Client: What is the target, and where does the binder sit?

Consultant: It is a bacterial protein of the mechanosensitive ion channel family, possibly just one domain. The site spans strands, a helix and loops, with hydrophobic patches among charged side chains. Nothing here is measured: all structures and effects on binding are computed predictions.

Client: The target sequence is: MHIIPNGRVQVVTNKTRGAMRALVKVSIAYEENIDDAIRVLEKVCKEIKSSNDNILDGPTILGVTDLGDFDVSISIVAKTKPMEQWAVEREIRKKVKEAFDRENIEIPYPKRVIFGGKEQ

The starting design, a two-helix minibinder of 92 residues, is: GSSSSSKSERILRKFKMMIKIFRQILRTHNRQIKNFIENNEKKMEKKKDKEKKKEEEEEEEEEEETLEEMIESFYKIERKFPKMMKRILRKA

What happens with binder isoleucine 25 to tyrosine?

Consultant: That is predicted to impair binding. Ile25, on the first helix, rests against target Ile34 and Val64, whereas the tyrosine variant has no reliable placement. The ring may be too bulky there.

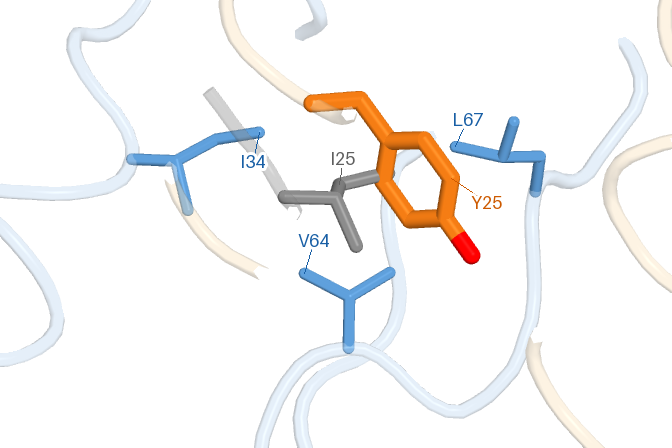
Isoleucine 25 to tyrosine near target Ile34, Val64 and Leu67, with the old side chain gray, the new one orange and target residues blue. Dashes in these pictures mark polar contacts in a single prediction; the text counts only contacts that most of the models share.

Client: And isoleucine 25 to histidine?

Consultant: It is predicted to bind worse, and its position on the target is uncertain. A polar ring probably suits these hydrophobic neighbors poorly. The starting design remains our template, the best so far.

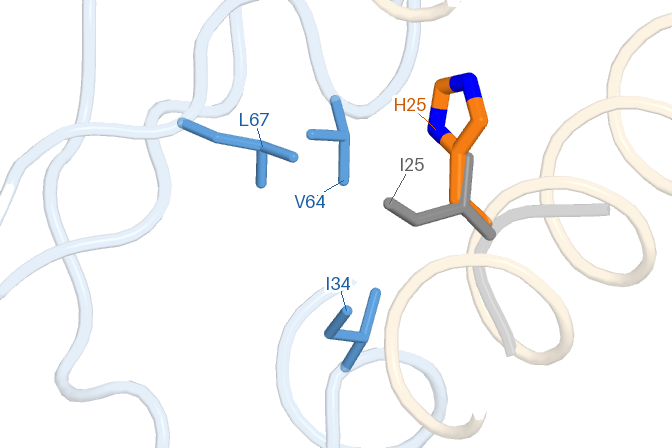
Isoleucine 25 to histidine near target Ile34, Val64 and Leu67.

Client: What about glutamate 62 to tryptophan, on the second helix?

Consultant: This swap is predicted to improve binding. Glu62 only grazes target Lys79. Trp62 lies against target Arg21, Asp57, Ala78 and Lys79 and hydrogen-bonds to Asp57, although binder Gln24 loses its bond to target Asn33. The indole plausibly helps by covering the long arginine and lysine side chains while donating a hydrogen bond. This becomes the template.

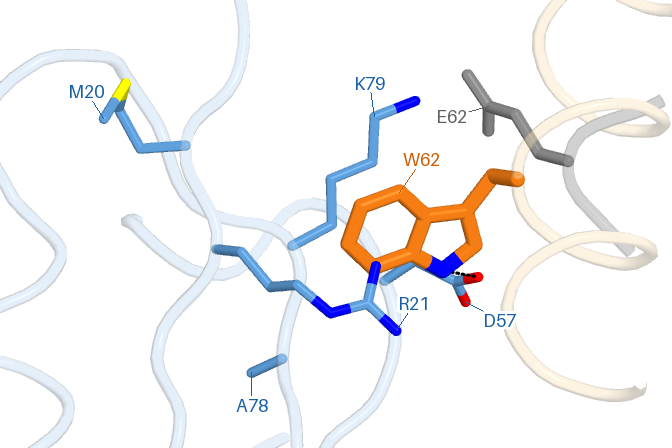
Glutamate 62 to tryptophan among target Arg21, Asp57, Ala78 and Lys79.

Client: How does arginine 31 to tyrosine fare?

Consultant: Predicted binding is about the same, so the template stands. On the first helix, Arg31 forms a salt bridge with target Glu42 but sits near the positive Arg39. Tyr31 makes no lasting contact, so losing an attraction and a repulsion may cancel out.

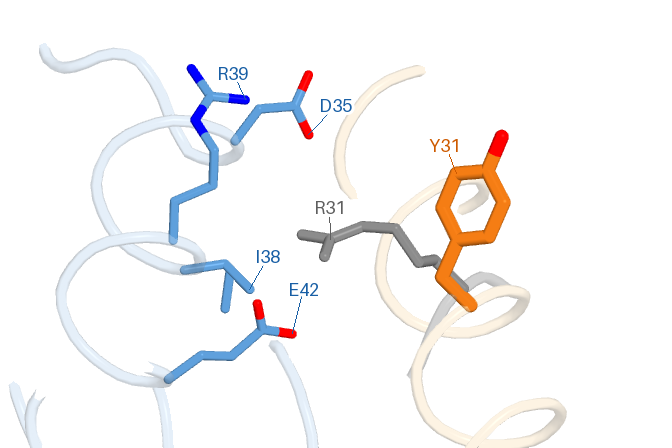
Arginine 31 to tyrosine near target Asp35, Arg39 and Glu42.

Client: Suppose we combine glutamate 65 to proline with serine 73 to alanine?

Consultant: The pair is predicted to bind far worse, with no dependable binding arrangement. On the second helix, Glu65 has no stable target contact, while Ser73 touches target Thr65. Proline could disrupt the helix, but the two effects cannot be separated.

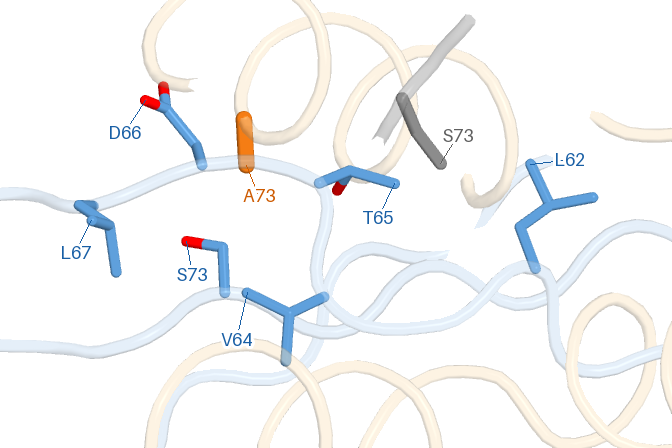
Serine 73 to alanine near target Val64, Thr65 and Asp66, with the variant overlaid on the earlier pose.

Client: What does isoleucine 77 to methionine do?

Consultant: It is predicted to impair binding. Ile77, on the second helix, nestles against target Val64, Thr65, Asp66 and Leu67. With methionine the model cannot place the binder confidently, perhaps because a longer, flexible chain fits less snugly than a branched one.

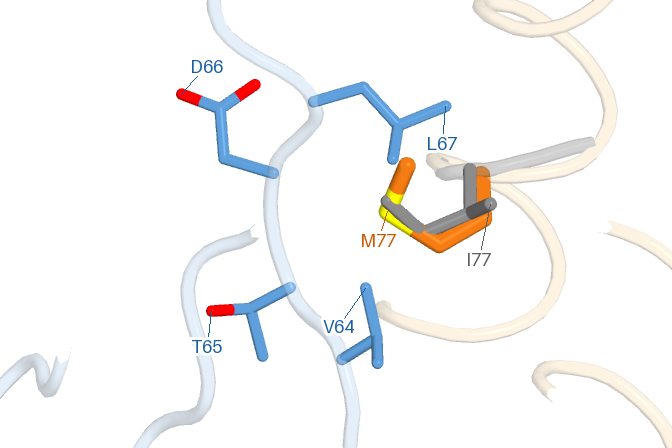
Isoleucine 77 to methionine beside target Val64, Thr65, Asp66 and Leu67.

Client: How about lysine 20 to arginine with isoleucine 25 to alanine?

Consultant: Together they are predicted to improve binding greatly, and both enter the template. Lys20 has no persistent partner, but Arg20 hydrogen-bonds to the backbone of target Tyr30 and Glu32. Ala25 keeps the contact with target Val64. Nearby, binder Met17 gains target Tyr30, Ile21 gains Val72, and Gln24 regains Asn33, while Thr28 loses a bond to Asp35. A small residue at 25 may let the helix settle, consistent with both rings faring poorly, but neither swap can be credited alone.

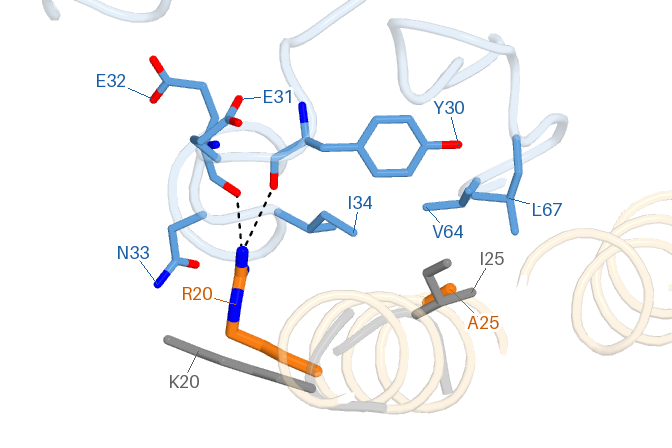
Lysine 20 to arginine and isoleucine 25 to alanine near target Tyr30, Glu32, Ile34 and Val64.

Client: And isoleucine 77 to alanine?

Consultant: That variant is predicted to bind much worse and has no trustworthy placement. Alanine presumably leaves a gap against target Val64 through Leu67. Taken with methionine, this suggests that both size and shape matter here.

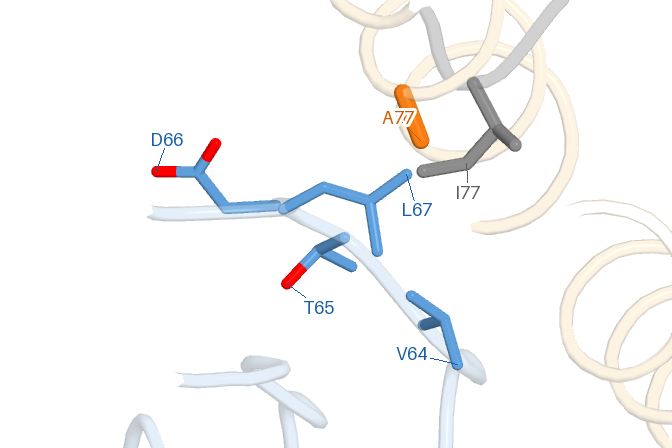
Isoleucine 77 to alanine beside target Val64, Thr65, Asp66 and Leu67.

Client: What about glutamate 58 to aspartate?

Consultant: Predicted binding is essentially unchanged. Glu58, on the second helix, brushes target Thr16 and Lys79, and Asp58 brushes only Lys79. The charge is preserved and little contact is at stake. Glu58 stays.

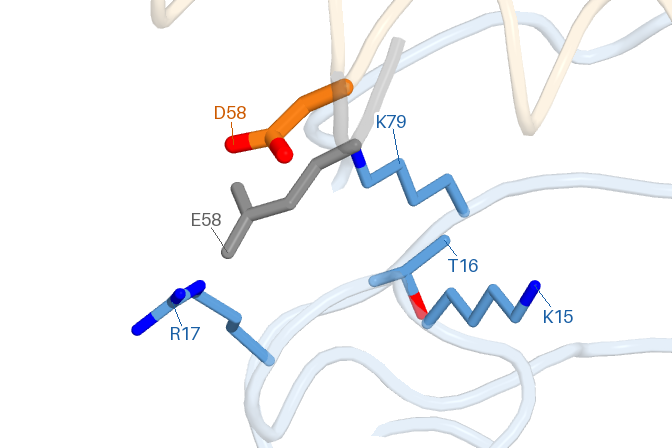
Glutamate 58 to aspartate near target Thr16, Arg17 and Lys79.

Client: And glutamine 32 to leucine?

Consultant: It is predicted to bind better and becomes the template. Gln32, on the first helix, touches target Ile61, while Leu32 reaches both Ile61 and Ile38. A hydrophobic side chain likely suits these isoleucines better than an amide. Elsewhere, binder Thr28 recovers its bond to target Asp35 and Thr66 meets target Thr60, while binder Lys76 loses its salt bridge to Asp66.

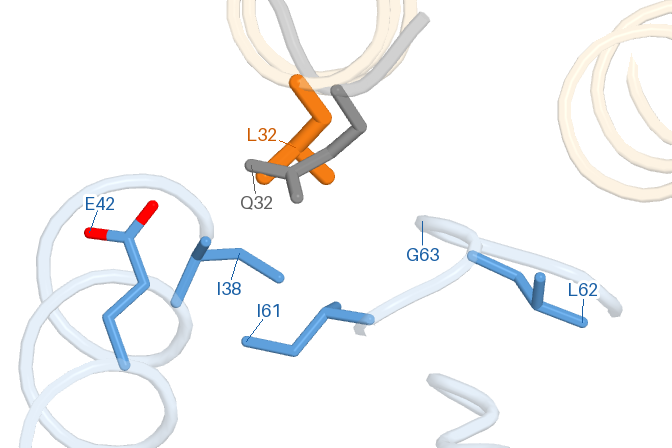
Glutamine 32 to leucine beside target Ile38 and Ile61.

Client: What if arginine 31 to tyrosine comes with threonine 66 to valine?

Consultant: This combination is predicted to improve binding, so both are carried forward. Tyr31 now lies against target Glu42 and hydrogen-bonds to it, replacing the salt bridge without the repulsion from Arg39. On the second helix, Val66 trades target Thr60 for Val77, a hydrophobic match, and binder Trp62 also reaches Val77. Tyrosine alone is neutral on an earlier template, which hints at a role for valine without isolating it.

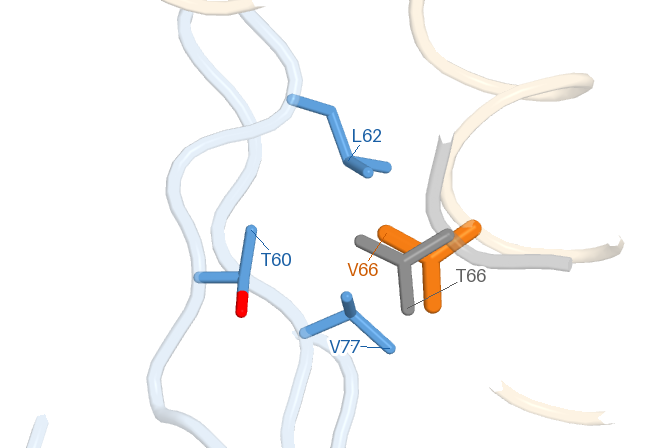
Threonine 66 to valine near target Thr60, Leu62 and Val77.

Client: How do leucine 26 to glutamine and asparagine 35 to lysine fare together?

Consultant: They are predicted to impair binding severely. On the first helix, residue 26 has no steady target partner before or after, and Lys35 loses the faint touch of Asn35 on target Glu42. The binder shifts, and its Arg20 and Gln24 lose their hydrogen bonds to the target backbone. Leu26 may support the binder's own fold, but the contacts don't explain the shift.

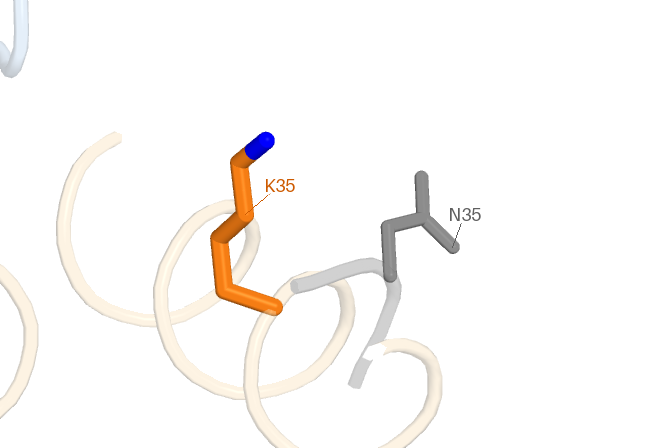
Asparagine 35 to lysine, with the old binder overlaid on the new pose and no target residue close enough to draw.

Client: What about methionine 17 to threonine with arginine 20 to tyrosine?

Consultant: That variant is predicted to bind far worse. Thr17 scarcely reaches target Tyr30, which Met17 leans on. Tyr20 touches target Ile34 and bonds to Asp35, but the bonds from Arg20 to the backbone of Tyr30 and Glu32 vanish, as does the one from binder Gln24 to Ile34. Either swap could loosen the hold on this loop.

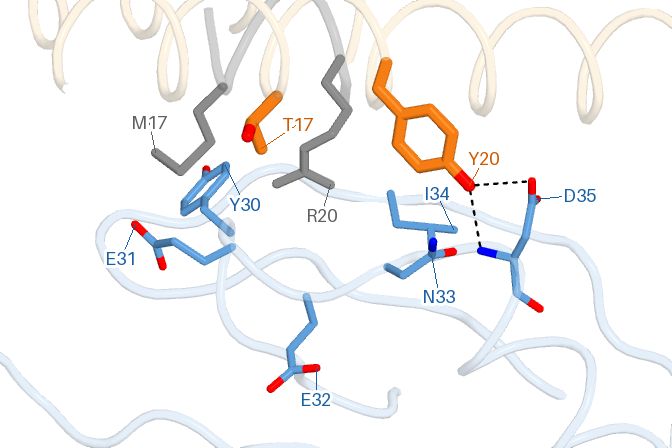
Methionine 17 to threonine and arginine 20 to tyrosine near target Tyr30, Glu32, Ile34 and Asp35.

Client: And methionine 18 to isoleucine with lysine 76 to glutamate?

Consultant: The pair is predicted to bind worse. On the first helix, Ile18 only skims target Tyr30, where the longer Met18 rests. On the second, Lys76 has a salt bridge to target Asp66 in the current template, which the negative Glu76 cannot make. Binder Lys80 also loses its bond to the backbone of target Leu67. Both swaps may contribute.

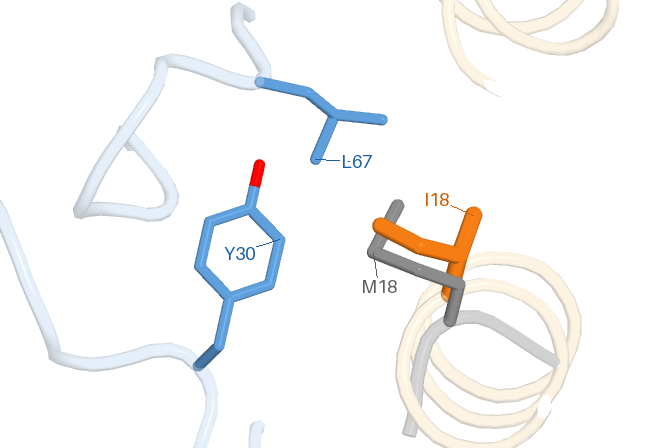
Methionine 18 to isoleucine near target Tyr30 and Leu67.

Client: What follows from asparagine 35 to lysine with tryptophan 62 to phenylalanine?

Consultant: These are predicted to impair binding greatly. Lys35 grazes target Asp57 instead of Glu42. Phe62 keeps target Arg21 and Lys79 but loses Val77, Ala78 and Asp57, and its smaller ring has no hydrogen-bond donor. That looks costly, though Lys35 appears in another poor variant and may share the blame.

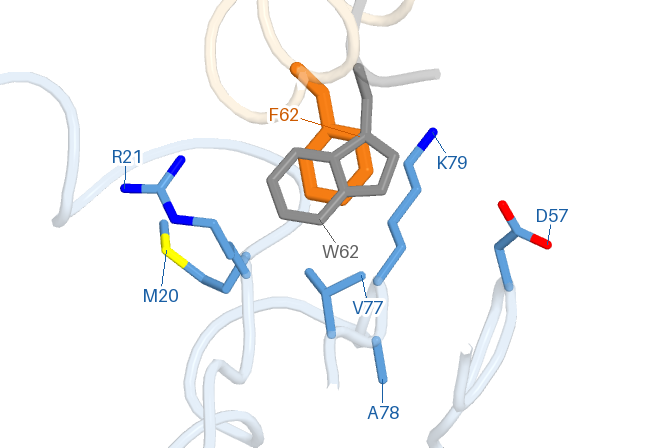
Tryptophan 62 to phenylalanine among target Arg21, Asp57, Val77, Ala78 and Lys79.

Client: And lysine 14 to arginine?

Consultant: It is predicted to leave binding much as it is. Neither side chain engages the target consistently from this first-helix position, so Lys14 stays.

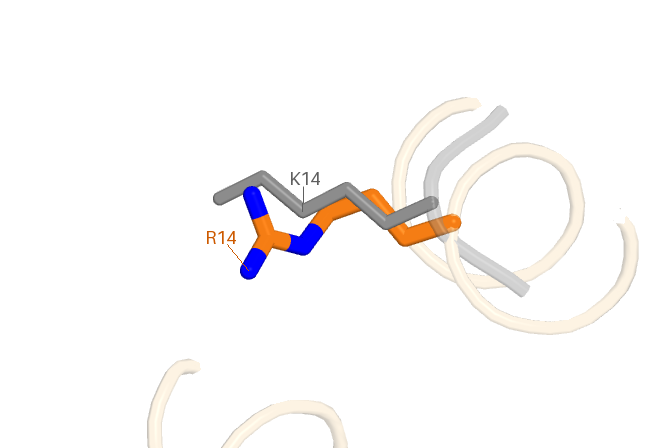
Lysine 14 to arginine, with no target residue near enough to draw.

Client: Which design is best overall?

Consultant: The template carrying Arg20, Ala25, Tyr31, Leu32, Trp62 and Val66. It is predicted to bind far better than the start, with a confidently modelled interface.

Its sequence is: GSSSSSKSERILRKFKMMIRIFRQALRTHNYLIKNFIENNEKKMEKKKDKEKKKEEEEEEEWEEEVLEEMIESFYKIERKFPKMMKRILRKA

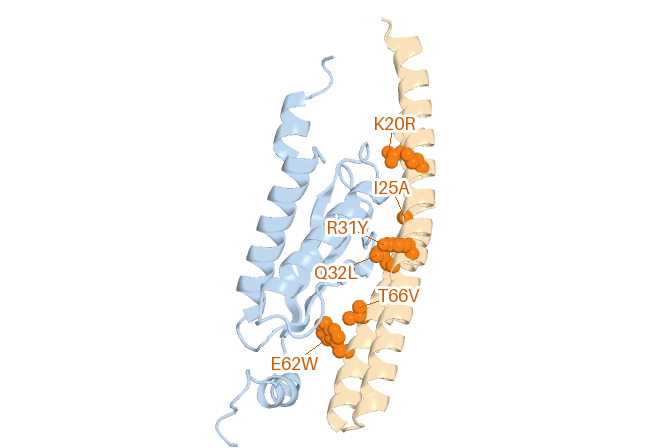
The final complex, with the target pale blue, the binder pale orange and side chains that differ from the start as orange spheres.

Client: So what does this target want from a binder?

Consultant: On the binder's first helix, the predictions favor methionines at 17 and 18 against target Tyr30, arginine at 20 for the loop backbone, a small residue at 25, and leucine at 32 against target Ile38 and Ile61. On the second, they favor tryptophan at 62 between target Arg21, Asp57 and Lys79, isoleucine at 77 against Val64 through Leu67, and lysines at 76 and 80 facing Asp66. Binder Tyr31 and Val66 are favored as a pair.

They argue against rings at binder position 25, and against methionine or alanine at 77. On evidence from paired swaps only, they also disfavor proline at 65, glutamine at 26, lysine at 35, phenylalanine at 62, and giving up the contacts around target Tyr30 and Asp66.